# Reviewing a nanobody against dihydropteroate synthase

The starting design was a 123-residue nanobody (VHH) seated against a helix and the neighbouring strand and loops of dihydropteroate synthase from Enterobacteriaceae. All structures and binding effects described here were computed, not measured.

Target sequence: IQGKGIVNSISMKEGVDAFIHHAKLLRRYGAAVVVMAFDEQGQADTRARKIEICRRAYKILTGEVGFPAEDIIFDLNIFAVATGIE

Starting nanobody: QVQLQESGGGLVQAGSSLRLACAATGSFSSIVIMGWYRQAPGKQRGMVAIIDSDGSANYADSVKGRFTISRDNAKNTVYLQMNSLKPEDTATYYCHAVALLADSSSDTLKLYWGQGTQVTVSS

Predicted starting complex, target first:
Amino acid sequence: IQGKGIVNSISMKEGVDAFIHHAKLLRRYGAAVVVMAFDEQGQADTRARKIEICRRAYKILTGEVGFPAEDIIFDLNIFAVATGIE
Amino acid sequence: QVQLQESGGGLVQAGSSLRLACAATGSFSSIVIMGWYRQAPGKQRGMVAIIDSDGSANYADSVKGRFTISRDNAKNTVYLQMNSLKPEDTATYYCHAVALLADSSSDTLKLYWGQGTQVTVSS
Repeated sequence: IQGKGIVNSISMKEGVDAFIHHAKLLRRYGAAVVVMAFDEQGQADTRARKIEICRRAYKILTGEVGFPAEDIIFDLNIFAVATGIE
Repeated sequence: QVQLQESGGGLVQAGSSLRLACAATGSFSSIVIMGWYRQAPGKQRGMVAIIDSDGSANYADSVKGRFTISRDNAKNTVYLQMNSLKPEDTATYYCHAVALLADSSSDTLKLYWGQGTQVTVSS
């Protein structure tokens, strides 16, 4: 049974518990997911924060949630695109 | 442009041990996560163990207490020590990495997979 396509997006902005619940729903439907570089303190503003947020999200998704790793997409570039660079 | 090269698979009897190794090479600025996934015929690919750059490890419940993941950050190499192997551990084991490739404001994290190494555990 084919699940939904790609959900864009989820993040830890609303806390880890909400992130886990949303990811479990998407896993049940077989959807791939775009993960944004937001944590409880907001959008990542440095390379180090981007890496740390994605590390946390990856470990939660692949561990506690059991999300298929091949279905996880990290999009760290949204704000760089907004700078107007073609 | 990360290449993952696995080694250490094989055919062993139940109760035996094996150690897998995987070296990452290529063009990357950092490797955030390294790990091992496995896929048996007719099953989906599943996480076995992952380890981040600070040494924090996560394991699938089915391997806890039997498998140990470790990482040599200087060599960009991850290891999986597999003890007390069971027939249900039979699978193709894939090295896995999450790596940061860009050094600009458009940083991109990508997921990489090795070619796989077969582990067969006979009863």

Residues are numbered sequentially along each chain, not by an antibody scheme.

Binder I33, I50, H96 and V98 surrounded Y58 on the target helix, with H96 and framework Y37 hydrogen-bonding to it. In CDR2, D52 formed a salt bridge with target K59, and S53 hydrogen-bonded to target R55. From CDR3, D107 paired with target R47, while L109 and L111 covered a hydrophobic patch of target C54, A69, F74 and L76.

Each mutant was built on, and compared with, the best design so far, called the parent.

## D107Y + T108H

D107Y + T108H ranked level with the parent and was not kept. Binder D107's salt bridge to target R47 and backbone hydrogen bond to N77 gave way to tyrosine packing against R47 and L76. Binder position 108 also lost its hydrogen bond to target N77. The new packing may have offset the polar losses.

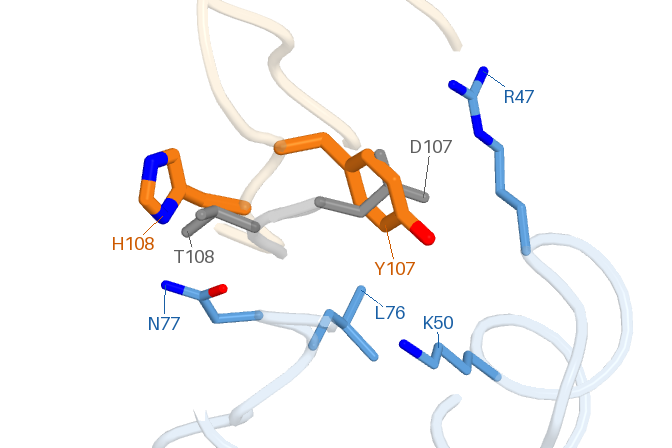
D107Y + T108H beside target R47, K50, L76 and N77, with old side chains gray, new ones orange and target residues blue. Dashes in these pictures mark polar contacts in a single prediction; the discussion ignores those that don't recur across predictions.

## N58R + L111E

N58R + L111E produced a large predicted loss and was discarded. Binder N58 had only grazed target K59, whereas L111 had rested on target A69 and F74. The mutant could not be placed reliably. A charge on that hydrophobic patch is a likely cause, but neither change was tested alone.

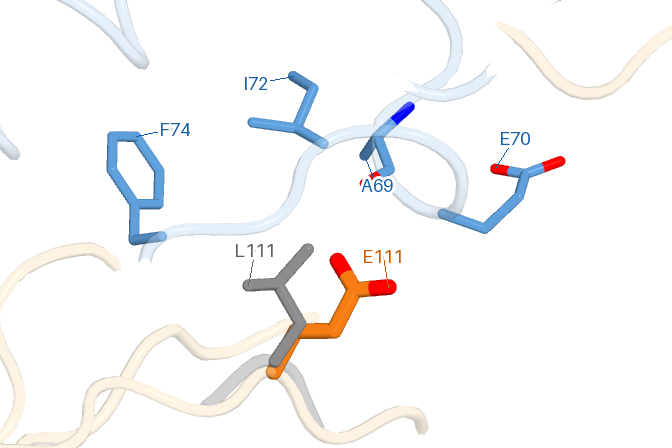
L111E beside target A69, E70, I72 and F74.

## S56W

S56W left predicted affinity about the same, so the parent stayed. Tryptophan lay against target K59, which serine had scarcely reached, and binder D52 also gained packing there. Extra contact with a flexible lysine apparently offered little.

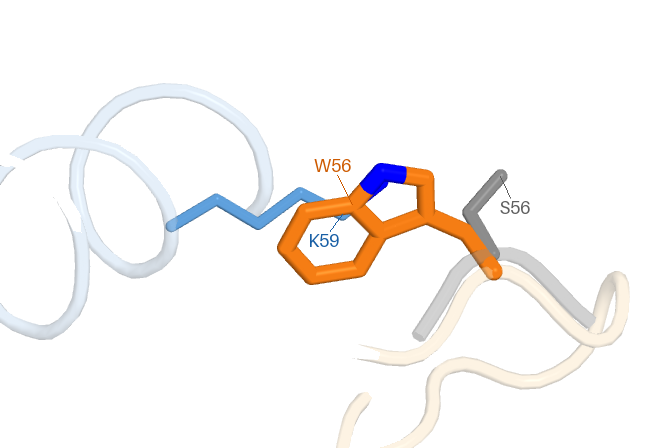
S56W beside target K59.

## D52Q

D52Q ranked lower and was dropped. Binder D52 had leaned on target R55 and formed a salt bridge with K59. Glutamine is longer and uncharged, so losing that pairing is a plausible explanation, although the mutant's placement was too uncertain to inspect.

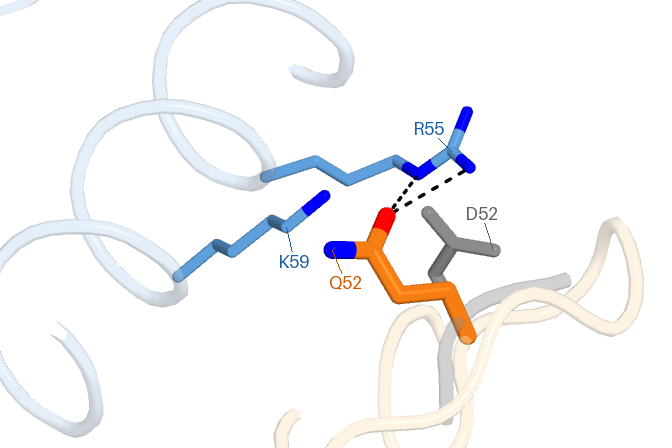
D52Q with target R55 and K59.

## D54L

D54L was superior by the score and became the parent. The aspartate had brushed target R55, and the leucine made no lasting contact, but binder S56 gained a hydrogen bond to target K59. The benefit may have come indirectly, through the way CDR2 settled.

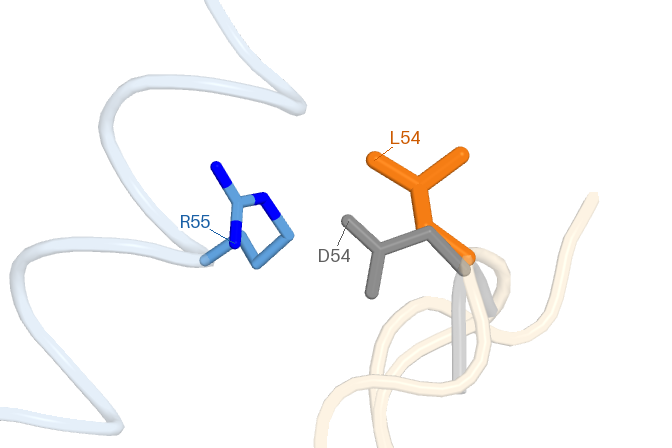
D54L near target R55.

## I33F

Predicted affinity was far lower with I33F, which was rejected. Binder I33 had fitted against target Y58 and K59, and the mutant gave no dependable binding arrangement. An aromatic ring may be too bulky this close to the helix.

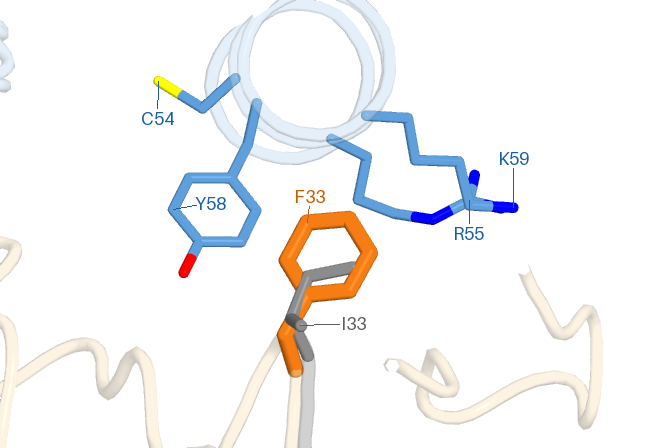
I33F with target C54, R55, Y58 and K59.

## V32Q

V32Q was inferior by the score and was set aside. Glutamine retained valine's packing against target I51 and R55 and added a hydrogen bond to R55, while binder I33 gained contact with that arginine. However, binder D52 lost the salt bridge it made to target R55 in this parent. The new hydrogen bond perhaps could not repay that loss and the cost of partly burying an amide.

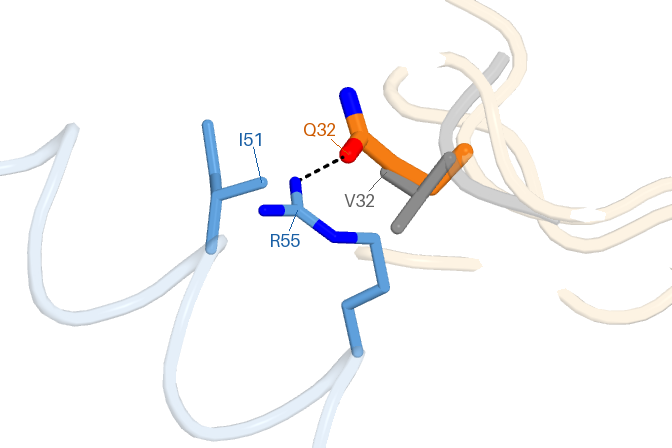
V32Q beside target I51 and R55.

## S53D

S53D brought a predicted gain and was carried forward. Serine had no persistent contact in this parent, whereas aspartate formed a salt bridge with target R55, taking over that pairing from binder D52. Binder L54 also settled against target R55, and W113 against target E70. Giving target R55 and K59 each an acidic partner probably suited this basic stretch of helix.

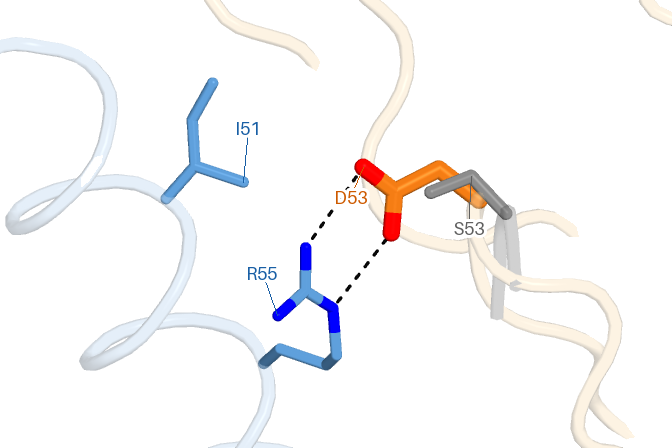
S53D near target I51 and R55.

## H96L

H96L ranked far lower and went no further. Histidine had packed against target Y58 and hydrogen-bonded to it, while leucine only skimmed Y58 and A69. Binder L111 shifted from target F74 to A69, and binder W113 lost target E70. A leucine side chain cannot hydrogen-bond to a tyrosine hydroxyl, and losing that anchor may have unsettled the neighbouring contacts.

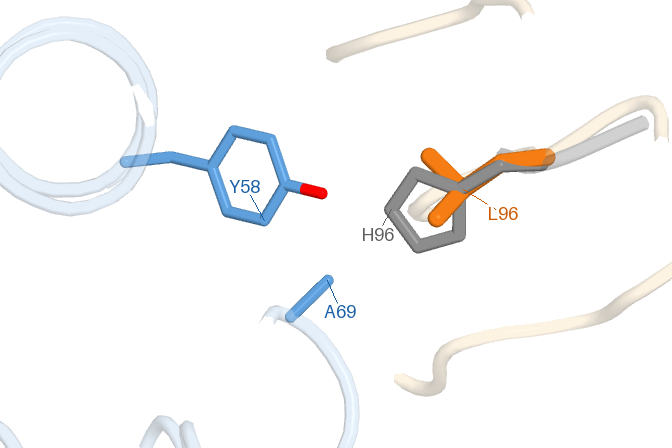
H96L with target Y58 and A69.

## S56T

The ranking hardly moved with S56T, and the parent was retained. Threonine, like serine, made only glancing contact with target K59. Binder D52 gained packing on that lysine, again without evident benefit.

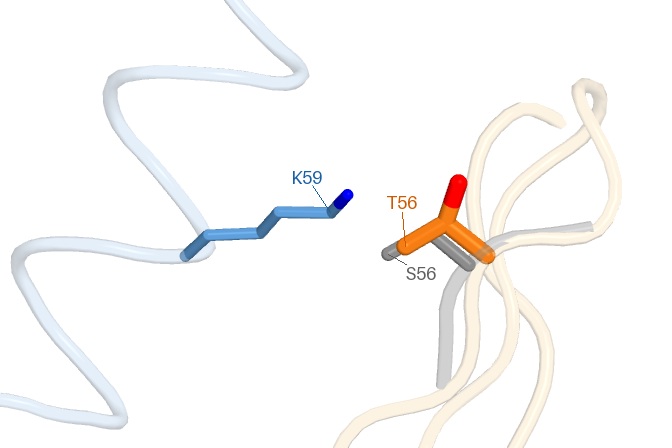
S56T beside target K59.

## D52N

D52N lowered predicted affinity and was not adopted. Asparagine still lay against target R55 but lacked the salt bridge to K59, and binder V32 traded contact with target R55 for C54. Because asparagine is close to aspartate in size, this result and D52Q together suggest that the charge mattered.

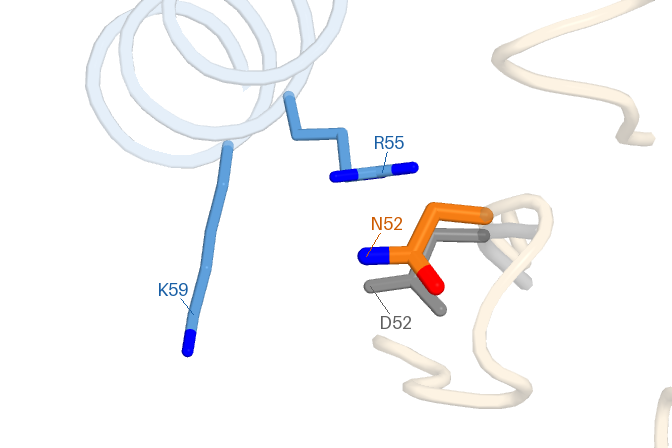
D52N with target R55 and K59.

## S30I + I33P

S30I + I33P ranked below the parent, which stayed in place. Binder I30 made fuller contact with target I51 than serine had, and P33 still met target Y58. Binder V32 and V98 gained packing, while D107 lost its packing against target K50. Proline may have strained the CDR1 backbone, but the effects of the two changes cannot be separated.

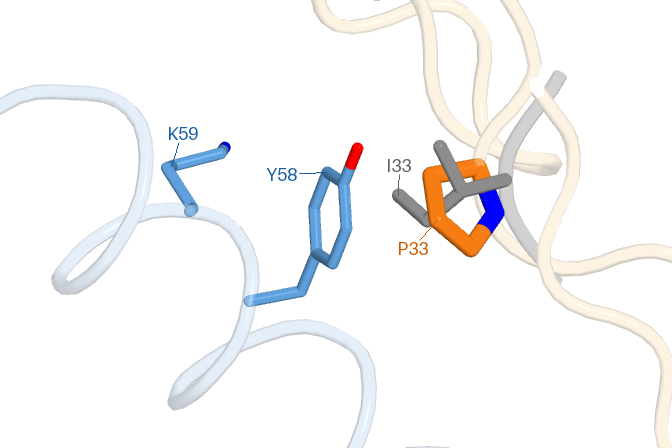
I33P beside target Y58 and K59.

## T108S

T108S ranked higher and became the parent. Threonine had held no stable target contact in the preceding design, and the smaller serine just reached target L76. The contacts do not explain the gain.

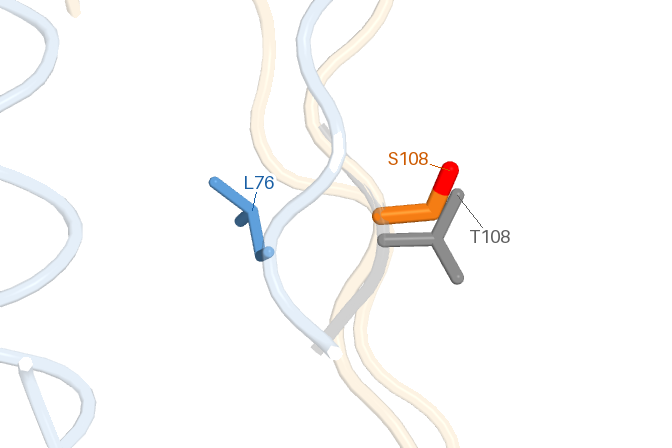
T108S near target L76.

## I33F + D107G

I33F + D107G was far inferior by the score and was abandoned. Binder F33 contacted target R55 and K59 as well as Y58. Glycine gave up binder D107's salt bridges to target R47 and K50 and its backbone hydrogen bond to N77, and binder L100 came away from target I51. I33F alone had caused a large predicted loss on an earlier parent, so the share due to D107G is unknown.

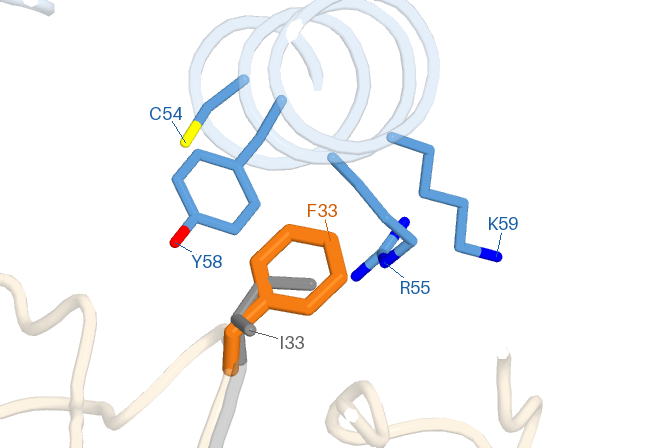
I33F with target C54, R55, Y58 and K59.

## L101I + K110D

Predicted affinity was higher with L101I + K110D, and both changes were kept. Neither binder position engaged the target consistently before or after, so direct contacts offer no explanation. A more negative CDR3 might suit the basic helix, or the loop's shape might have shifted, but neither change can be credited alone.

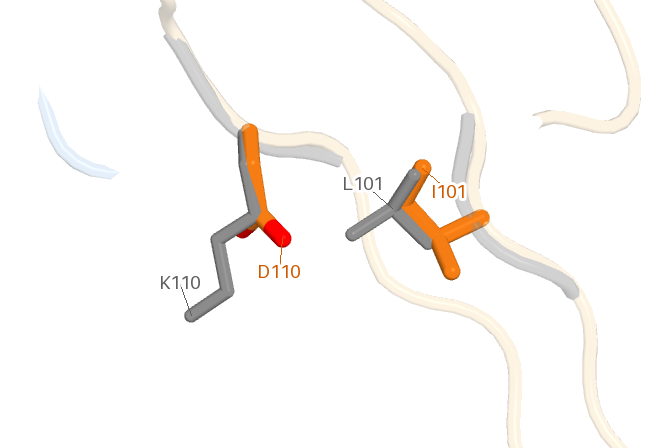
L101I + K110D, with no target residue close enough to be drawn.

## N58Y

N58Y resulted in a predicted loss and was left out. Where asparagine had lightly touched target K59, the new tyrosine lay against target G63 and hydrogen-bonded to its backbone. Binder V32 and I50 also gained packing, but D107 lost its backbone hydrogen bond to target N77, and W113 its contact with target E70. Reaching the new site may have loosened other parts of the interface.

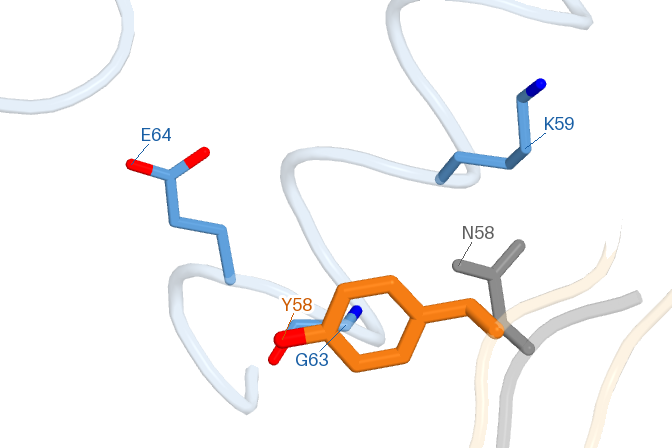
Binder N58Y with target K59, G63 and E64.

## The final design

The best design carried S53D + D54L + L101I + T108S + K110D. It ranked far higher than the start, and its interface was predicted with confidence.

Final nanobody: QVQLQESGGGLVQAGSSLRLACAATGSFSSIVIMGWYRQAPGKQRGMVAIIDDLGSANYADSVKGRFTISRDNAKNTVYLQMNSLKPEDTATYYCHAVALIADSSSDSLDLYWGQGTQVTVSS

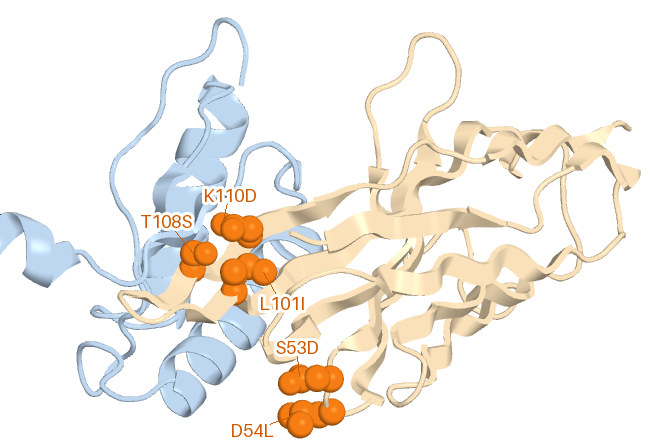
The whole final complex, with the target pale blue, the binder pale orange and side chains that differ from the start shown as orange spheres.

## What this target wants from a binder

The predictions favor enclosing target Y58 with aliphatic side chains at binder I33, I50 and V98, and hydrogen-bond partners at Y37 and H96. They also favor acids facing the basic helix, with binder D52 at target K59 and binder D53 at target R55. Binder D107 paired with target R47 and K50, although tyrosine there was tolerated alongside T108H.

Hydrophobic packing carried much of the remaining modelled interface: binder V32 and L100 on target I51, binder L109 and L111 around target F74, and binder W113 on target A69.

The predictions argue against an aromatic ring at binder position 33, glutamine at 32, a neutral amide at 52, tyrosine at 58 and leucine at 96. Proline at 33 and a charge at 111 are also suspect, though each appeared only in a paired mutant. Added contact alone was a poor guide, and the predictions favor preserving the core while tuning the loop positions around it.